Side-chain swaps in a nanobody against a Leptospiraceae anti-sigma factor antagonist

The target is an anti-sigma factor antagonist from a Leptospiraceae bacterium, and the chain shown may be one domain of the protein.

Target sequence: MNISHTDRGTLTIIKLTGKFDIEQTEHFEASFAEIIARRPEIISLDMNELNFIDSSGMGALIKALNTVKNAGAEMILFGLKPMIMNVFKLAKLDSFFKVMTAEDFERKYGDDSD

The binder is a nanobody (VHH), numbered sequentially along its chain and not by an antibody scheme.

Starting design: QVQLVESGGGSVQAGGSLRLSCAASGNTDSIDLLGWFRQAPGKEREGVAALLVAFDFSYYADSVKGRFTVSLDNAKNTVYLQMNSLKPEDTALYYCAASDEIPRGLEIRPEDYEYWGQGTQVTVSA

Predicted starting complex, target first:
Amino acid sequence: MNISHTDRGTLTIIKLTGKFDIEQTEHFEASFAEIIARRPEIISLDMNELNFIDSSGMGALIKALNTVKNAGAEMILFGLKPMIMNVFKLAKLDSFFKVMTAEDFERKYGDDSD
Amino acid sequence: QVQLVESGGGSVQAGGSLRLSCAASGNTDSIDLLGWFRQAPGKEREGVAALLVAFDFSYYADSVKGRFTVSLDNAKNTVYLQMNSLKPEDTALYYCAASDEIPRGLEIRPEDYEYWGQGTQVTVSA
Repeated sequence: MNISHTDRGTLTIIKLTGKFDIEQTEHFEASFAEIIARRPEIISLDMNELNFIDSSGMGALIKALNTVKNAGAEMILFGLKPMIMNVFKLAKLDSFFKVMTAEDFERKYGDDSD
Repeated sequence: QVQLVESGGGSVQAGGSLRLSCAASGNTDSIDLLGWFRQAPGKEREGVAALLVAFDFSYYADSVKGRFTVSLDNAKNTVYLQMNSLKPEDTALYYCAASDEIPRGLEIRPEDYEYWGQGTQVTVSA
């Protein structure tokens, strides 16, 4: 899995590309710890290029949500493919996270200049 | 149906510890969420701690973080609340609760829980 991020003021967008499984949780947690240390108000996860997630990946996202809440920030997931949303539904996490379509996210948080 | 029975309440001096137990019986295999709540006289019931069973993930109200720990013994169908560094403001009737659904986010709200115990009293003296 590739992890990158972009800052737009107090909004940080983390892009997840590829497969989020047990082998990737340490990398995600380390990258996330660096980002939360900058004290963003909103952390969003761009999942448009995420093709796989298992229970280990979902557990890492639950831990991230708790860290964000403890920091007084907000976490948003966007651009989930239907297959990824189905994995969340099977784990009964489909309403647990704040989820947006990629279109709605860009409408609300998009940068008009670019 | 799920039945929940709390025990382990009592009186303790400030700085002390207590461990509450909540024994679950009935159709416990369907439970996805376990929680502890408390209610002081004249106040609304407030969330204390919760556990997402499938993920073995616990989370807490800000007022108890670092002092309280929730755990589950699956073999005994018993959930525990370890309460350390107790303060007079922790004085309340403590309730165990359970749900077969996972709510949105990490808030601990009474409306998200379907099954409730009778409560056990905790009294913390200054």

The site on the target comprises helix residues M58, I62, K63, L65, N66, K69, N70, L90 and A91, and loop residues K92, L93, S95 and F96. It mixes hydrophobic side chains with lysines and other polar groups. All structures and binding outcomes here are computed predictions, not measurements.

At the start, binder L52, F55 and F57 in CDR2 gather around target I62, while binder I102 and L106 in CDR3 rest against target F96. The backbone of binder G105 hydrogen-bonds to that of F96. Binder D32 in CDR1 forms a salt bridge with target K92, and binder framework residue K65 hydrogen-bonds to target N70. Each round applies swaps to the working design, meaning the best binder so far.

Round 1. The A54R variant is predicted to engage the target about as strongly as the working design does. In CDR2, alanine makes no lasting contact, whereas arginine lies against target A91 and hydrogen-bonds to the backbone of target L90 and A91. Binder D100 also gains a backbone hydrogen bond with target K92. However, the arginine brings its positive charge close to that lysine, and binder L106 loses its backbone hydrogen bond to target K69. Gains and costs may cancel, and the swap is not kept.

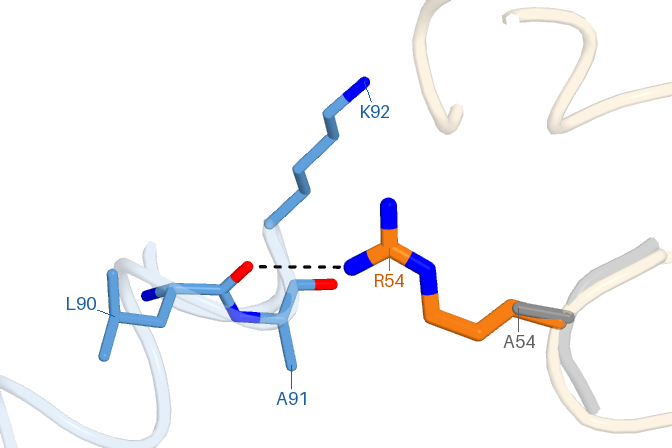
A54R beside target L90, A91 and K92, with the old side chain in gray, the new one in orange and target residues in blue. Dashes in these pictures mark polar contacts in a single prediction; the description keeps to bonds found in a majority of the models.

Round 2. Under E114D, the predicted affinity hardly moves. This CDR3 position has no stable contact with the target as either glutamate or aspartate. Shortening the side chain while preserving its charge plausibly changes little that the target can sense. The starting sequence remains the working design.

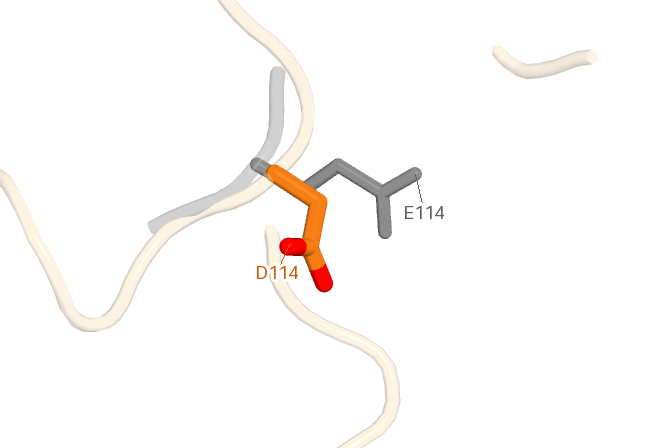
E114D, with no target residue near enough to be drawn.

Round 3. Variant F57M+D100N+E107D; predicted affinity sharply decreased relative to the working design. The variant cannot be placed reliably on the target, so its contacts are unknown. Beforehand, the ring of binder F57 covers target I62, K63 and N66, while binder D100 and E107 in CDR3 only graze target K92 and K69, respectively. Trading a flat ring for flexible methionine could loosen the fit, and D100N removes a negative charge near a lysine. Their effects cannot be separated, and all three swaps are dropped.

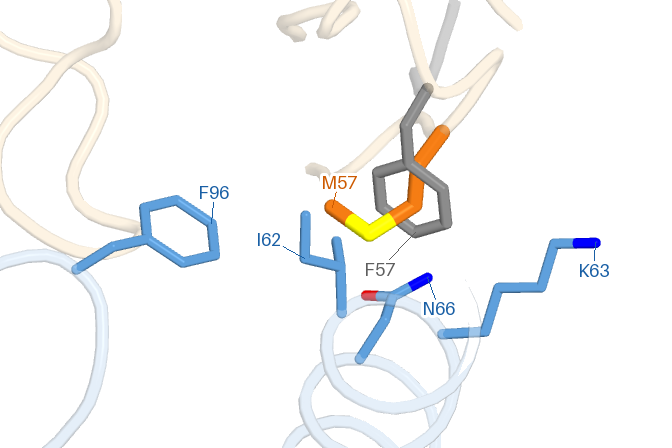
F57M with target I62, K63, N66 and F96.

Round 4. Here is the call for A54R+E107T+E114D: predicted binding is up. Binder R54 hydrogen-bonds to the backbone of target L90, still near the like charge of K92, and binder D100 again gains its backbone bond to K92. Binder T107 gives up the glutamate's glancing contact with target K69, and D114 stays clear of the target. Binder D32 loses its close packing with target K92, as does binder I102 with target L93.

The contacts do not readily explain the gain. A54R and E114D are each neutral alone, which suggests either E107T or an effect of the combination, but E107T is never tried separately. All three swaps enter the working design.

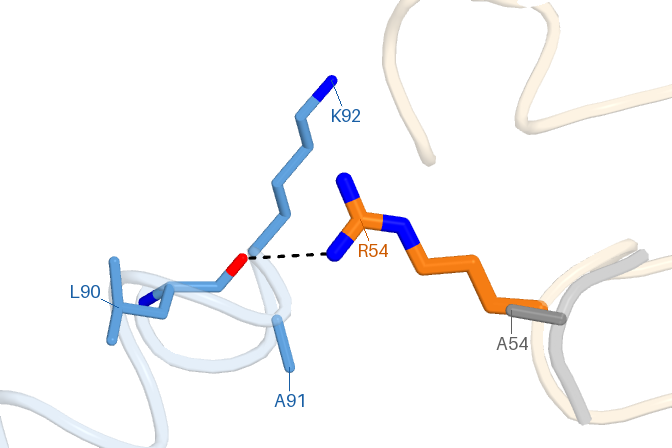
A54R with target L90, A91 and K92.

Round 5. Here I102Q+R104I+L106Y lowers predicted binding steeply, and no dependable bound arrangement emerges. In the working design's CDR3, I102 contacts target K92 and F96, R104 brushes target S95 and F96, and L106 nestles among target L65, N66, K69 and F96. Glutamine puts a polar amide on a largely nonpolar surface, isoleucine removes a charge, and tyrosine needs more room than leucine. Any of these could contribute, and none is retained.

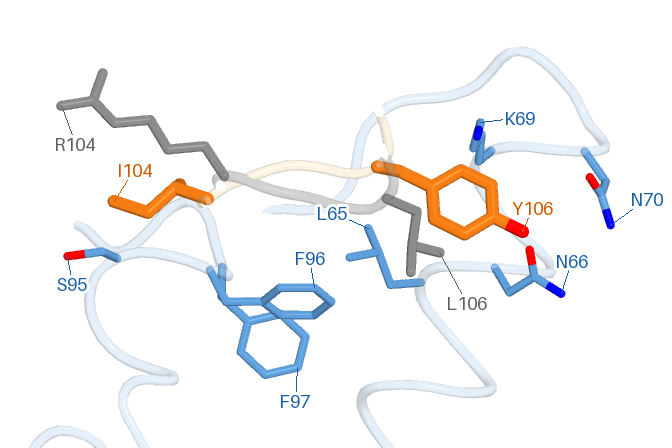
L106Y and R104I, laid onto the earlier design's pose, with target L65, N66, K69, N70, S95, F96 and F97.

Round 6. It seems that I102M, when placed in the working design, is favorable to predicted binding. Methionine touches the same target residues as isoleucine, K92 and F96. The new contacts appear elsewhere: binder P103 settles against target F96, and binder R54 against target A91. An unbranched, flexible side chain may preserve the hydrophobic contact while letting its neighbors sit closer. M102 is carried forward alongside R54, T107 and D114.

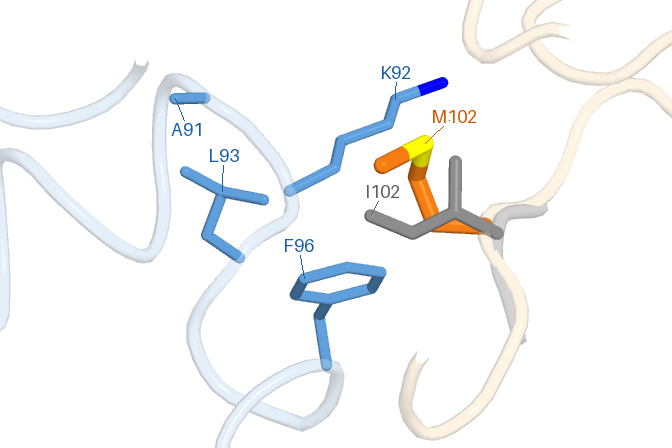
I102M with target A91, K92, L93 and F96.

Round 7. The Y59K variant is predicted to engage the target far less strongly than the working design does. The CDR2 tyrosine only skims target N66, whereas lysine hydrogen-bonds to it, and binder F55 picks up contacts with target S55 and M58. Meanwhile, binder R54 loses its bond to the backbone of target L90 and moves away from target K92.

This pattern suggests that the loop shifts. The tyrosine may support its shape, or an added positive charge may sit poorly near the target's lysines. Y59 stays.

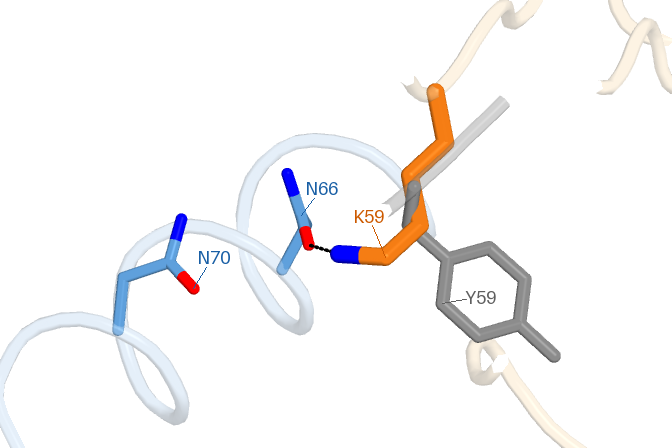
Y59K with target N66 and N70.

Round 8. Under M102W, the modelled affinity moves far downward. Tryptophan keeps the contact with target F96 and reaches target I62 and L93, but leaves K92. Binder F55 gains target M58, while binder L52 loses target I62 and binder P103 loses target F96. The large, rigid ring system appears to intrude on space its neighbors use. Taken with round 6, this suggests that position 102 suits a slim hydrophobic chain, and methionine remains.

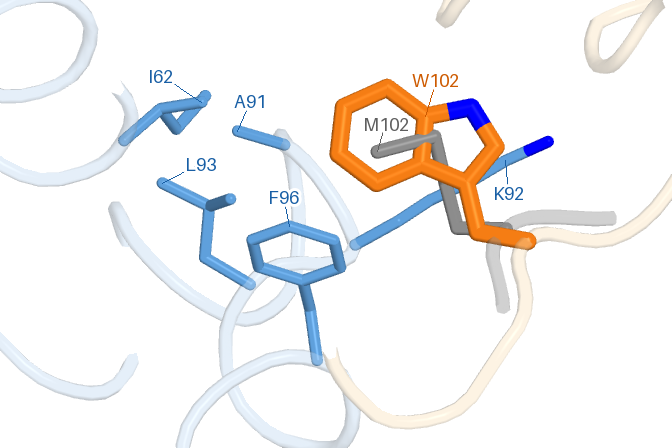
M102W with target I62, A91, K92, L93 and F96.

Round 9. Variant L52Y+R54L+L106I; computed affinity greatly decreased relative to the working design. Binder Y52 holds on to target F96 but not I62. Binder L54 still lies against target A91 and K92, without the charge repulsion, but its side chain cannot hydrogen-bond to the backbone of L90. Binder I106 retains target L65, N66 and F96 and adds K69.

Elsewhere, binder F55 gains target F96 and binder M102 gains target S95. Binder F57 loses target K63, and the hydrogen bonds from binder K65 to target N70 and from binder D100 to target K92 disappear. The interface seems broadly rearranged, with no single swap identifiable as the cause. The set is discarded.

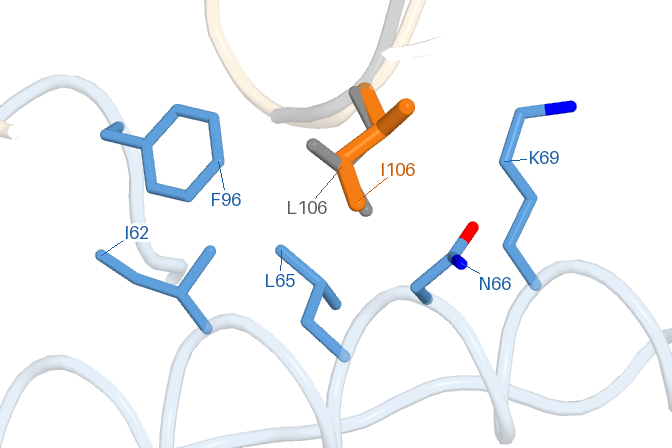
L106I with target I62, L65, N66, K69 and F96.

Round 10. Here is the call for R54Q+D100E+L106G: predicted binding is far down. The resulting pose is too uncertain to read contacts from. Glutamine has less reach than the arginine that bonds to target L90, and glutamate lengthens a residue whose backbone bonds to target K92. Glycine removes the whole side chain that meets target L65, N66 and F96, and makes CDR3 more flexible. That lost packing is a plausible contributor, though it is not isolated here. The working design is unchanged.

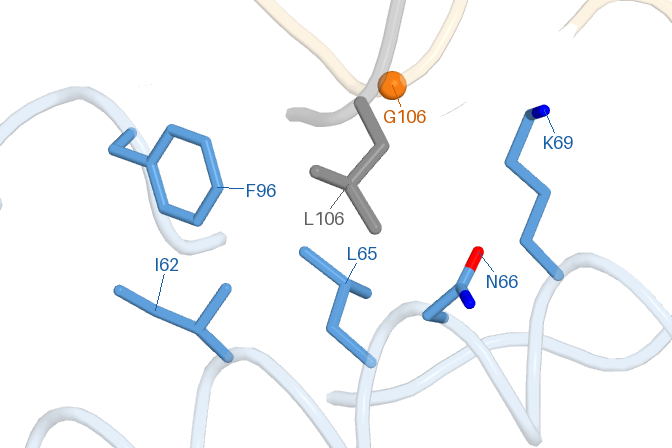
L106G, laid onto the earlier design's pose, with target I62, L65, N66, K69 and F96.

Round 11. Here F57L lowers predicted binding. Leucine touches the same target residues as phenylalanine: I62, K63 and N66. Around it, binder L52 loses target I62, and binder R54 moves its hydrogen bond from the backbone of target L90 to that of A91, giving up its packing against A91. Binder Y60 gains a backbone hydrogen bond to target K69. The broader aromatic ring probably covers this helix better and helps position the rest of CDR2, so F57 is retained on the strength of its predicted advantage.

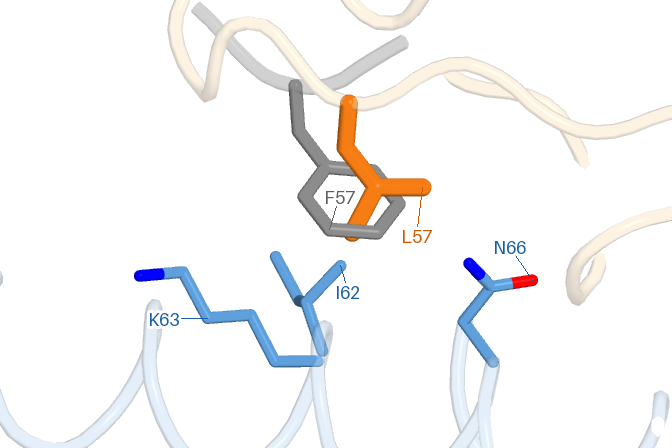
F57L with target I62, K63 and N66.

Round 12. It seems that P103I+G105Y+L106E, when placed in the working design, is strongly unfavorable to predicted binding. No trustworthy complex results. All three original CDR3 residues meet target F96: P103 and L106 through packing, and G105 through a backbone hydrogen bond. Replacing proline and glycine may alter the loop's shape, while glutamate brings a charge to the nonpolar surface of target L65 and F96. These explanations cannot be told apart, and the swaps are set aside.

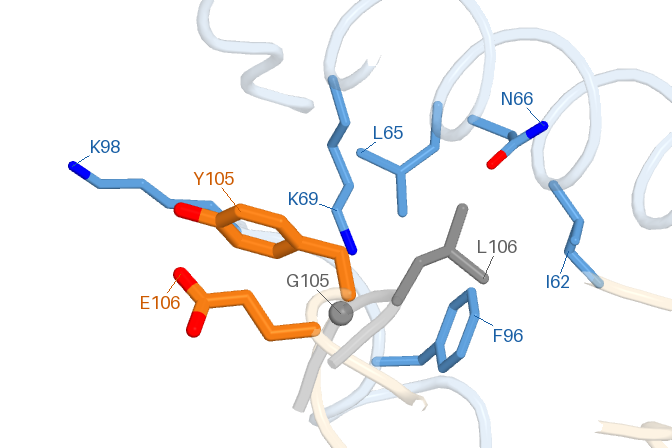
G105Y and L106E with target I62, L65, N66, K69, F96 and K98.

Round 13. The R54A variant is expected to engage the target much less strongly than the working design does. Restoring alanine removes the hydrogen bond to the backbone of target L90 and the packing against target A91 and K92. Binder D100 also loses its backbone bond to K92. In this background, arginine's contacts apparently outweigh its proximity to a like charge. Since adding it in round 1 makes little predicted difference, its value seems to depend on the other swaps now present. R54 stays.

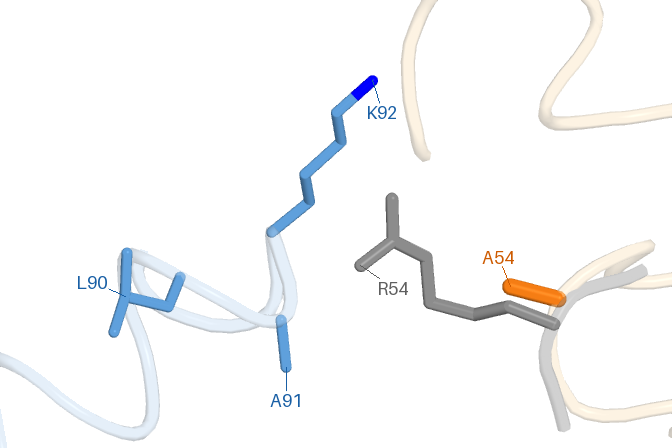
R54A with target L90, A91 and K92.

Round 14. Under F55Y, the predicted affinity stays about level. The ring still rests on target I62 and L93, and the added hydroxyl allows a hydrogen bond to the backbone of target A91. Binder L52 loses its contact with target I62, and binder R54 its packing against A91, which may offset the new bond. Tyrosine is tolerated but not adopted.

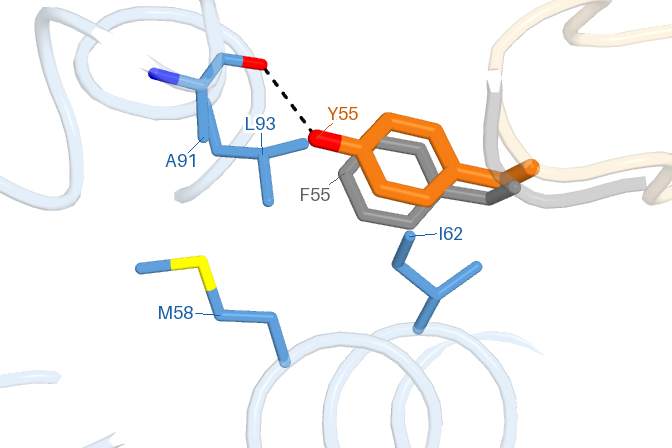
F55Y with target M58, I62, A91 and L93.

Round 15. Variant L106Q; predicted affinity heavily decreased relative to the working design. Glutamine hydrogen-bonds to both the side chain and the backbone of target N66, makes a backbone bond to target K69, and lies against N66, K69 and F96. It no longer touches target L65. A polar amide must shed water to enter this spot, and its new bonds apparently fail to repay that cost and the lost hydrophobic contact. This swap isolates position 106, and leucine is kept.

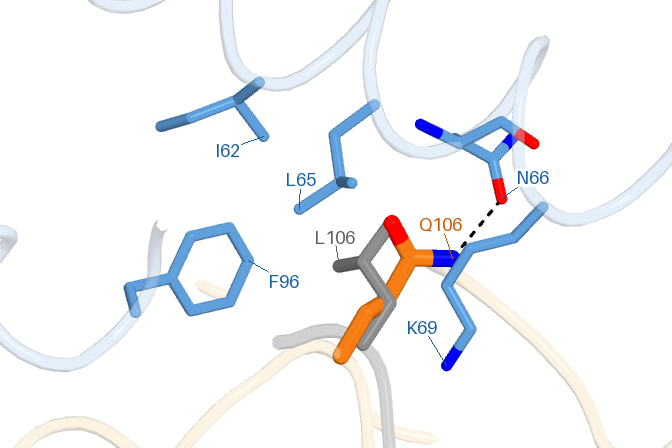
L106Q with target I62, L65, N66, K69 and F96.

Round 16. Here is the call for F55M: predicted binding is down by a wide margin. Methionine contacts target I62 and L93 just as phenylalanine does, so the contacts alone do not explain the drop. Because tyrosine is tolerated here, a reasonable inference is that the position needs the flat, rigid surface of an aromatic ring. F55 remains.

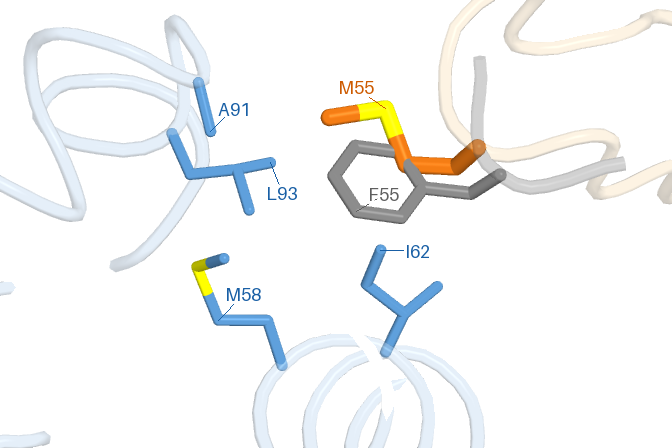
F55M with target M58, I62, A91 and L93.

The best design overall is the one reached in round 6, carrying A54R+I102M+E107T+E114D. It is predicted to bind far better than the starting design, and its interface is modelled with confidence.

Final design: QVQLVESGGGSVQAGGSLRLSCAASGNTDSIDLLGWFRQAPGKEREGVAALLVRFDFSYYADSVKGRFTVSLDNAKNTVYLQMNSLKPEDTALYYCAASDEMPRGLTIRPEDYDYWGQGTQVTVSA

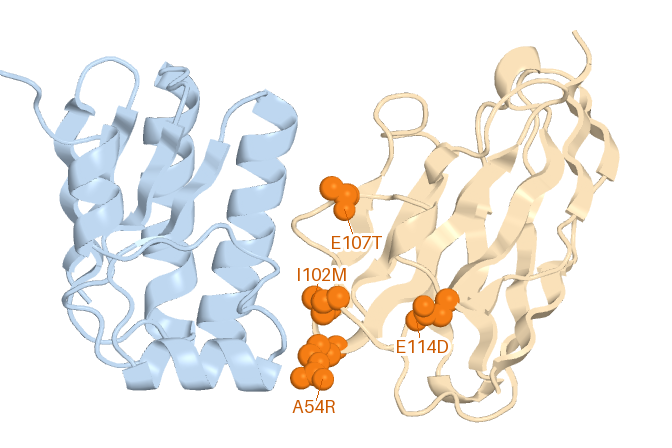
The whole final complex, with the target in pale blue, the binder in pale orange and the side chains that differ from the start as orange spheres.

For this target, the predictions favor a closely fitted hydrophobic surface over I62, L65, L93 and F96. In the binder's CDR2, that means phenylalanine or tyrosine at 55 and phenylalanine over leucine at 57, with Y59 preserved. In CDR3, they favor flexible methionine at 102 and leucine at 106. Binder L52, P103 and G105 also carry the interface, although they are changed only alongside other residues, so their individual requirements remain uncertain.

Around that surface, the predictions favor arginine at binder 54, reaching the backbone of target L90, when the other retained swaps are present. The favored design also keeps the binder's D32 salt bridge and D100 backbone bond with target K92, and the bond from binder K65 to target N70. Binder T107 and D114 come with the improved combination but make no lasting contact.

The predictions argue against tryptophan at binder 102, a polar amide at 106, methionine at 55, lysine at 59, and a return to alanine at 54. On this site, they favor preserving the shape and packing of the loops over adding a hydrogen bond at their expense.